The target is the putative catalytic core domain-containing protein of a bacterial NTP pyrophosphohydrolase, MazG.

Target sequence: MNIKQLQKQIHEQNVKAGWWDNPREKGTLLCLIHSEISEAMEGERKDLMDDHLPHRKMAEVELADAVIRILDYAHAFGYDIESAITEKLEYNKHRSDHQRENRAKSGGKQF

Starting minibinder: NEAADEQQIRELEGVIRRALRIYRDVMEDEDLDDEDRRAIAGYQLHVIRLAARQARKFLRRRAAARRRQ

Predicted complex (target, then binder):
Amino acid sequence: MNIKQLQKQIHEQNVKAGWWDNPREKGTLLCLIHSEISEAMEGERKDLMDDHLPHRKMAEVELADAVIRILDYAHAFGYDIESAITEKLEYNKHRSDHQRENRAKSGGKQF
Amino acid sequence: NEAADEQQIRELEGVIRRALRIYRDVMEDEDLDDEDRRAIAGYQLHVIRLAARQARKFLRRRAAARRRQ
């Protein structure tokens, strides 16, 4: 399953579950994504296992929840995440602060 | 609609509650480096500001609707 197929499947499942019965605002949905990242930070800091999937690290599950929310959002608003990722990766190959030579020089980004 | 607004208010309150819990836990963690504590706590305060700003839109709509009744 590629990312394009996955965002469609996620959104259809969430629609069937009733999450899209009423209009949802982008700002609220983005805040919910931030909350998943915050939980992932706590899972990493405390080295916790997930309460619902106890064979997985909590941080792994919370990051998966963030990706689920991102792809649901993308499908709902007509974004193509797979194509955007591909284009950004190509752009990043030529960006000066991603080139190894520039990062190794004094004054280049180290991060 | 009013049902959608109330759902979003509840969701944003949850975001704020979780961020405050994490903020408190980080501030009380004696084993955290001070720079890491500040960075994590600062991020949670930023999340709270974002969620509060978003929630204010729905709360203002609710208040305006109640004044018209």

All structures and outcomes here are computed, with each verdict resting on a predicted interface and none on an experiment.

The first design makes the mutation Asp25Ser in the binder's first helix, where the aspartate forms a salt bridge with the target's Lys46 but also sits near its like-charged Glu42. Predicted affinity is essentially unchanged, and the starting sequence remains the current lead. Serine hydrogen-bonds to the target's Glu42, Arg45 and Lys46, while binder Ile22 gains contact with target Glu39. Losing an attraction and a repulsion together may leave the balance even.

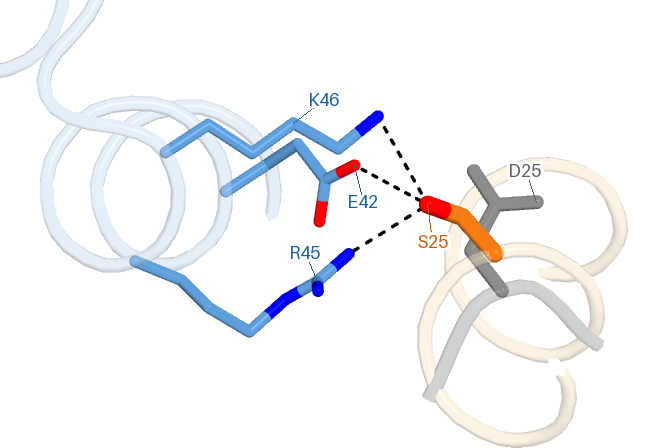
Asp25Ser beside target Glu42, Arg45 and Lys46, with the old side chain in gray, the new one in orange and target residues in blue. These views use one predicted model apiece and draw its polar contacts as dashes; the description keeps to bonds found in a majority of the models.

Next come Leu12Tyr and Arg61Ile. Leu12, in the first helix, rests against the target's Thr28 and Cys31; Arg61, in the second, pairs with its Glu25. Together the mutations are predicted to impair binding severely, and the binder can no longer be placed reliably. Tyrosine may be too bulky and isoleucine cannot form a salt bridge, but their effects cannot be separated.

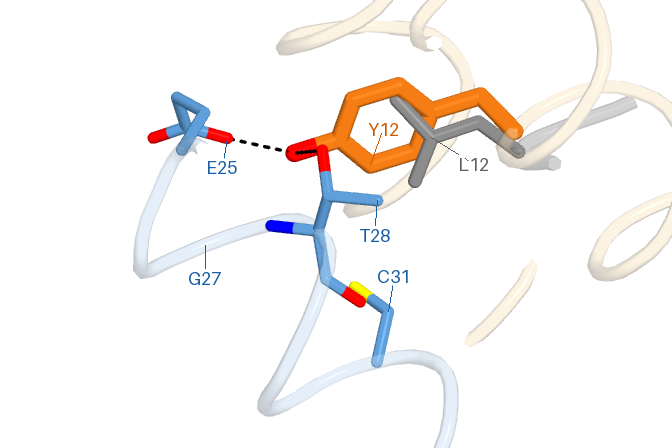
Leu12Tyr near target Glu25, Gly27, Thr28 and Cys31.

Ala4Val enlarges a residue at the start of the first helix that touches the target's loop residue Asn22. This is computed to be strongly unfavorable. Valine keeps that contact, but binder Gln8 loses its hydrogen bond to the backbone of target Glu25, and binder Gln54 leaves target Thr28. The branched side chain may shift this end of the binder enough to misalign both glutamines.

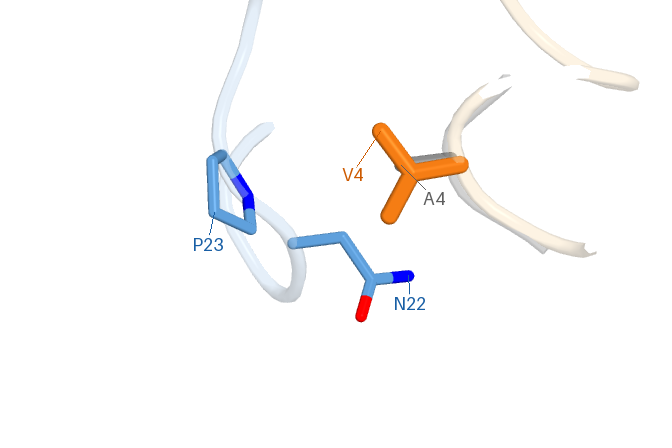
Ala4Val beside target Asn22 and Pro23.

Asp25Gly removes the side chain lying between the target's Glu42 and Lys46. Predicted affinity increases, and this design becomes the current lead. Glycine only grazes target Arg45, and binder Ile22 again reaches target Glu39. Serine also removed the charge and allowed that contact, so neither change explains the gain alone. Glycine's size or flexibility may let the helix end settle better.

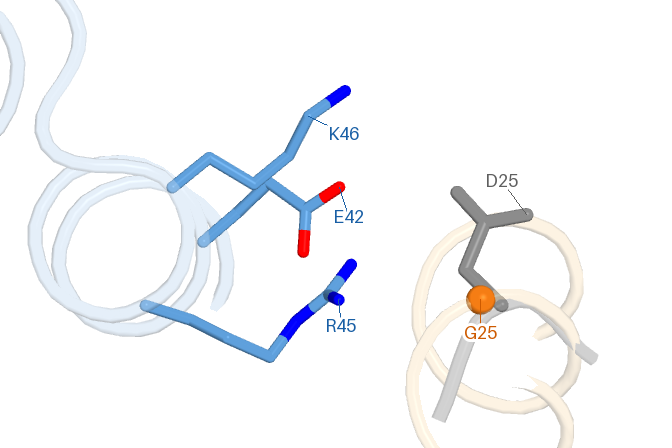
Asp25Gly with target Glu42, Arg45 and Lys46.

Leu12Ile and Arg18Glu both alter the first helix, where the leucine meets the target's Thr28 and Cys31 and the arginine hydrogen-bonds to its Ser35. The pair is computed to be unfavorable and is dropped. Isoleucine keeps the leucine's partners, but glutamate gives up the hydrogen bond and lies against target Glu39, which loses contact with binder Ile22. Repulsion between the acids is a plausible cause, though Leu12Ile may contribute.

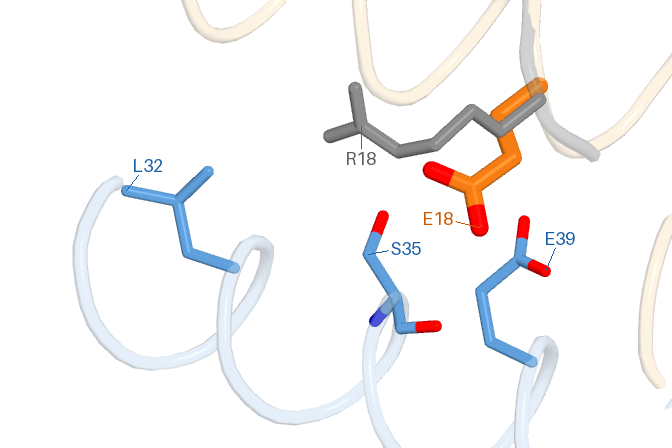
Arg18Glu near target Leu32, Ser35 and Glu39.

Asp29Ser changes the binder's loop, at a residue that forms a salt bridge with target Arg45, while Phe58Trp enlarges a second-helix ring lying against target Glu25. Predicted affinity decreases steeply, and no dependable bound arrangement emerges. The missing charge, the larger ring or both could be responsible.

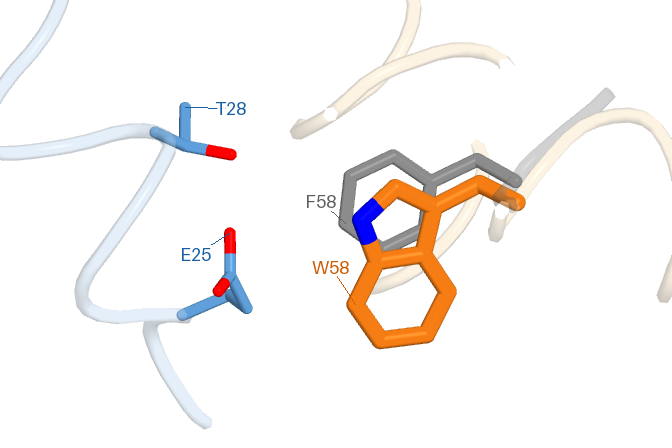
Phe58Trp beside target Glu25 and Thr28.

Gln8Ala shortens a first-helix residue that hydrogen-bonds to the target's Thr28 and to the backbone of its Glu25. The mutation is predicted to impair binding. Alanine still touches Thr28 but can make neither bond. On the other helix, binder Gln54 switches from Thr28 to Glu25, and binder Arg61 loses its salt bridge. Gln8 thus appears to organize a polar network spanning both helices.

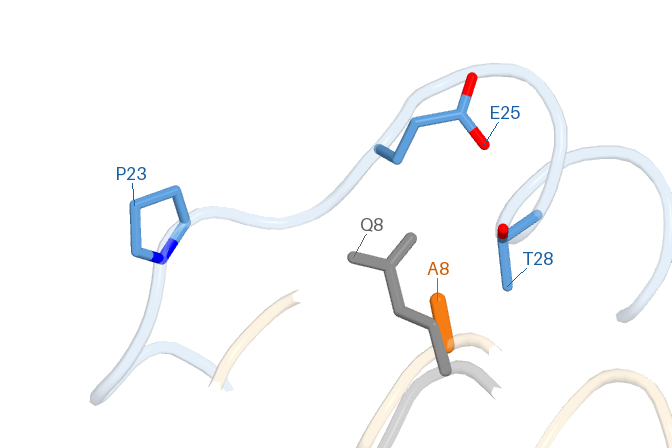
Gln8Ala with target Pro23, Glu25 and Thr28.

The following design combines Glu11Asp and Tyr43His. In the first helix, Glu11 pairs with target Arg24 and touches target Leu32; in the second, Tyr43 hydrogen-bonds to the target's His34 and lies against its Ile37 and Met41. The result is computed to be highly unfavorable. Aspartate preserves the glutamate's contacts, whereas histidine keeps only Met41, and binder Gln8 and Gln54 lose hydrogen bonds. The smaller ring's shorter reach is a likely factor, although the aspartate is not cleared.

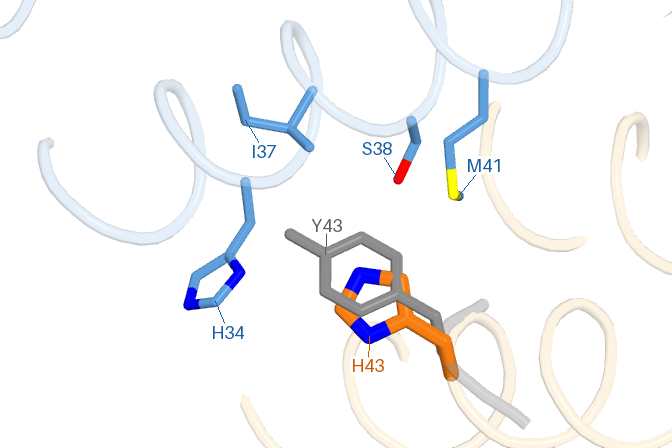
Tyr43His near target His34, Ile37, Ser38 and Met41.

Tyr43His is then paired with Val47Trp, one turn along the second helix. Both original residues contact the target's His34. Predicted affinity decreases sharply. Tryptophan stays against His34, but the new histidine has no lasting partner, and binder Arg61 separates from target Glu25. The large ring may push the helix outward, compounding the loss of tyrosine.

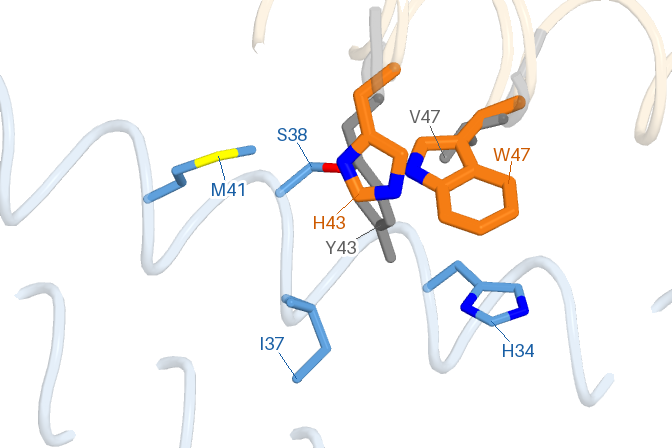
Tyr43His and Val47Trp with target His34, Ile37, Ser38 and Met41.

Ile22Gly and Gln44Met approach the target's Ser38 from different helices. Ile22 covers that serine along with target Glu39 and Glu42, and Gln44 hydrogen-bonds to it. This design is predicted to impair binding greatly. Glycine merely brushes Glu42, methionine touches Ser38 without the hydrogen bond, and binder Gln8 and Gln54 lose their bonds to target Thr28. Lost packing and lost polar pairing could each matter.

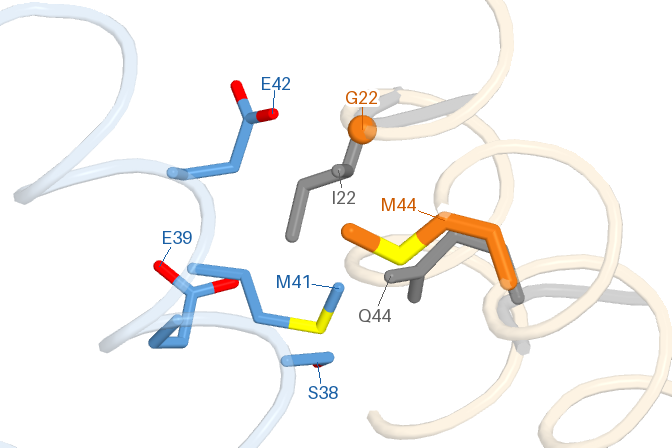
Ile22Gly and Gln44Met near target Ser38, Glu39, Met41 and Glu42.

Ile22Thr changes the same isoleucine on its own, over the target's Ser38, Glu39 and Glu42. Predicted affinity decreases. Threonine is also branched, but it is smaller and more polar, and makes only faint contact with the glutamates. Even acidic side chains have nonpolar stems, and isoleucine probably covers these more effectively.

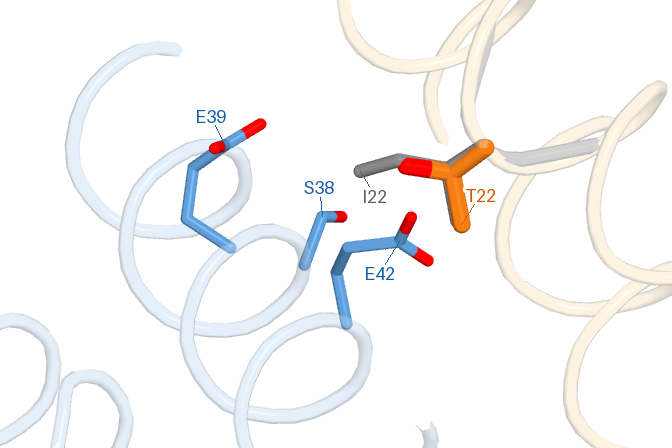
Ile22Thr beside target Ser38, Glu39 and Glu42.

Gln54Met replaces a second-helix amide that sits against the target's Gly27 and Thr28 and hydrogen-bonds to the latter. By itself, this is computed to be very unfavorable. Methionine retains only Gly27, and the losses spread: binder Gln8 loses its bond to Thr28, binder Arg61 its bridge to target Glu25, and binder Tyr43 its contact with target Ile37. Because methionine has a similar length, the amide's hydrogen bonding is probably what is missed.

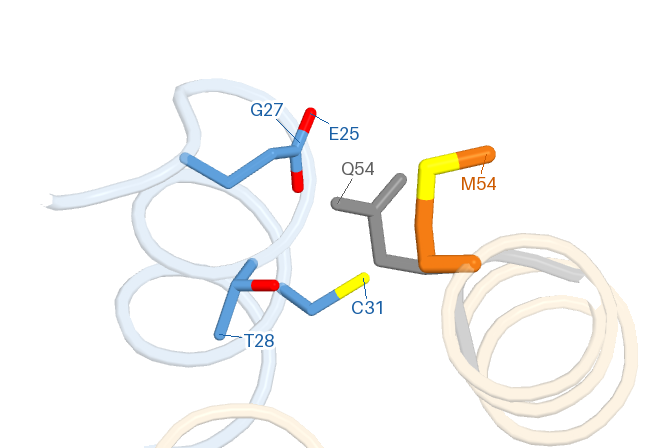
Gln54Met with target Glu25, Gly27, Thr28 and Cys31.

Gln7Asn accompanies Gln54Ile. Gln7, in the first helix, skims the target's Trp19, Asn22 and Arg24, while Gln54 bonds to its Thr28. Again predicted affinity decreases by a wide margin. Asparagine finds no consistent partner, and isoleucine touches only target Gly27. Binder Tyr43 and Arg61 lose the same contacts as with methionine, which suggests a similar problem at position 54, though Gln7Asn is not tested alone.

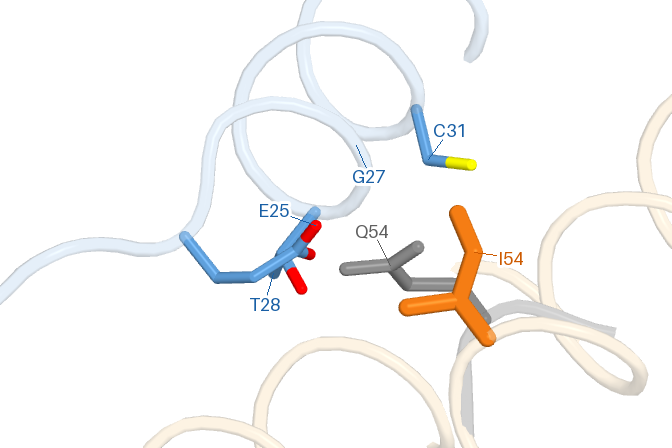
Gln54Ile near target Glu25, Gly27, Thr28 and Cys31.

Ile22His and Leu50Tyr put a ring on each helix. The isoleucine covers the target's Ser38, Glu39 and Glu42, and the leucine lightly touches its Cys31 and His34. The combination is predicted to impair binding substantially. Histidine keeps the isoleucine's partners and adds a hydrogen bond to Glu39, while tyrosine presses against Cys31. However, binder Arg21 loses its salt bridge to Glu39, and binder Gln54 its packing against target Thr28. The rings may win contacts by displacing more useful ones.

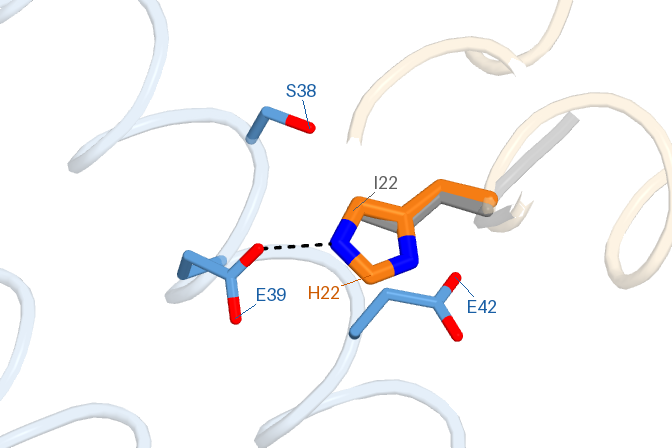
Ile22His beside target Ser38, Glu39 and Glu42.

Asp29Gln neutralizes the loop residue paired with target Arg45, and Ala51Ile enlarges a second-helix residue just within reach of target Cys31. This is computed to be markedly unfavorable. Glutamine hydrogen-bonds to Arg45 and isoleucine meets Cys31, but binder Val15 pulls away from the target's Cys31 and Leu32. Crowding near the cysteine, the lost charge pairing or both may be the cause.

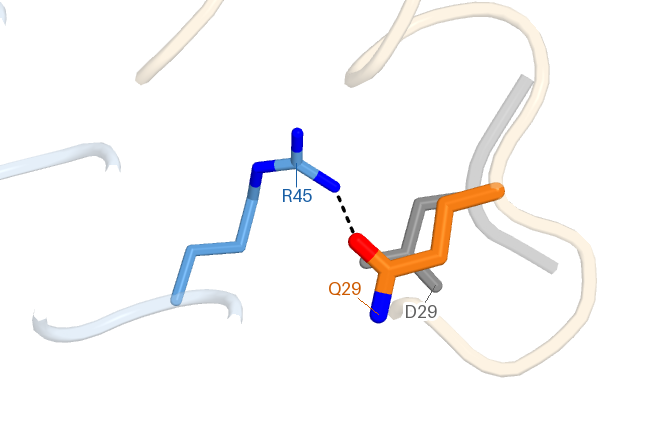
Asp29Gln with target Arg45.

His46Phe and Phe58Asn both lie in the second helix. His46 has no regular target partner, and Phe58 rests against target Glu25. The pair is predicted to improve binding, so both enter the current lead. Phe46 grazes target His34, and Asn58 hydrogen-bonds to Glu25. Binder Gln8 and Gln54 trade their bonds to target Thr28 for bonds to target Arg24 and Glu25, respectively, and binder Lys57 loses its bridge to Glu25. An amide plausibly suits that carboxylate better than a nonpolar ring, but neither mutation can be credited alone.

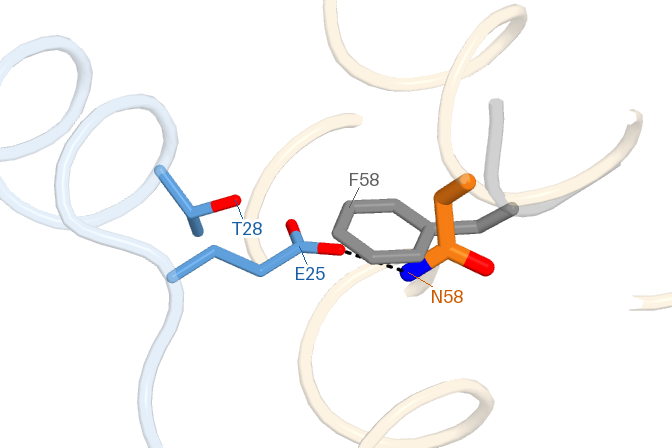
Phe58Asn beside target Glu25 and Thr28.

Glu11Asp and Gln54Asn each shorten a side chain by one carbon. Glu11 contacts the target's Arg24 and Leu32, while Gln54 now bonds to its Glu25 and lies against its Gly27 and Thr28. Predicted affinity decreases drastically. Aspartate keeps the salt bridge, but asparagine only skims the surface, and binder Asn1 and Ala4 leave target Asn22. Position 54 may need glutamine's reach as well as its amide, although Glu11Asp could share the blame.

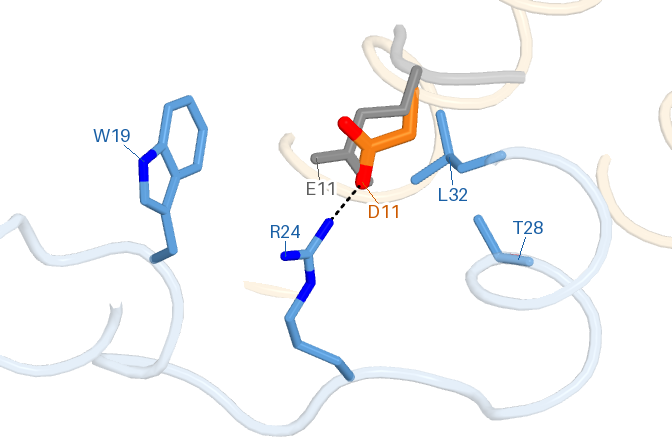
Glu11Asp near target Trp19, Arg24, Thr28 and Leu32.

Tyr43Asn and Arg61His alter widely separated parts of the second helix. Tyr43 engages the target's His34, Ile37 and Met41, and Arg61 pairs with its Glu25. The design is computed to be strongly unfavorable. Neither replacement holds a contact with the target, probably because both are too short, and histidine is also mostly uncharged at neutral pH.

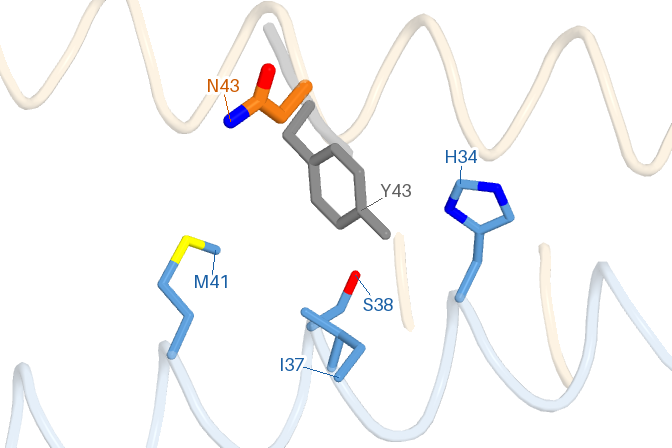
Tyr43Asn with target His34, Ile37, Ser38 and Met41.

Ile40Met and Ala55Leu are also second-helix mutations. Ile40 touches target Met41, whereas Ala55 makes no sustained contact. Predicted affinity increases, and both join the current lead. Methionine keeps the same partner and leucine gains none, while binder Asp5 moves away from the like-charged target Glu25 and binder Gln8 loses its bond to target Arg24. These contacts do not clearly explain the gain; a more adaptable fit against Met41 or a steadier binder helix might contribute.

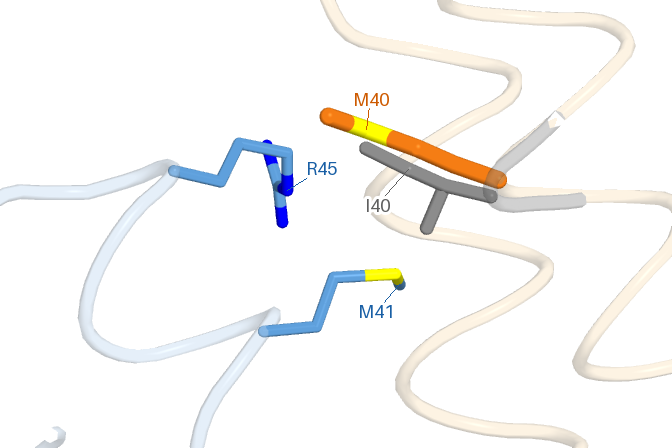
Ile40Met beside target Met41 and Arg45.

This design is the best overall, carrying Asp25Gly, Ile40Met, His46Phe, Ala55Leu and Phe58Asn. It is predicted to bind far better than the starting sequence, with a confidently modelled interface.

Final minibinder: NEAADEQQIRELEGVIRRALRIYRGVMEDEDLDDEDRRAMAGYQLFVIRLAARQLRKNLRRRAAARRRQ

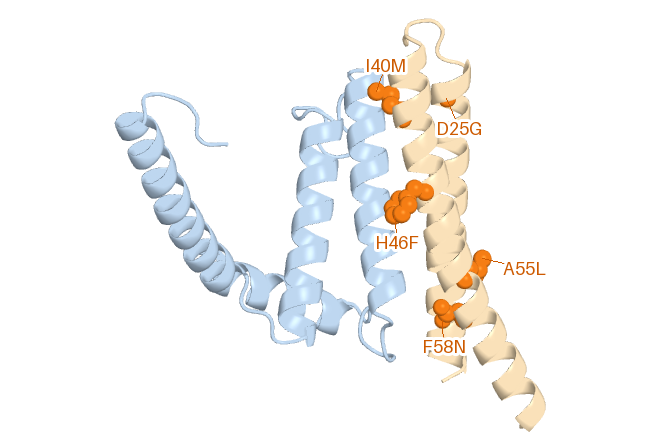
The whole final complex, with the target in pale blue, the binder in pale orange and side chains that differ from the start as orange spheres.

The predictions favor a binder whose two helices follow the target's surface from Arg24 to Arg45. Around the target's Glu25 and Thr28, they favor polar side chains with enough reach: binder Gln8 and Gln54, which have the most direct evidence, supported by Asn58 and Arg61. Along the target's helix, they favor moderately sized nonpolar residues at binder positions 12, 15, 22, 40, 47 and 50, with Tyr43 spanning target His34 and Ile37. Binder Arg18 and Gln44 hydrogen-bond to the target's Ser35 and Ser38, and binder Glu11, Arg21 and Asp29 complement its Arg24, Glu39 and Arg45, respectively. Small residues do best at binder positions 4 and 25, alanine at the first and glycine at the second.

The predictions disfavor enlarging Ala4, shrinking Ile22, or removing the amide of Gln8 or Gln54. With less certainty, since these mutations come in pairs, they also argue against extra bulk facing the target's Cys31 and His34, an acid beside its Glu39, shorter replacements for binder Tyr43, and removing the charge of binder Asp29 or Arg61.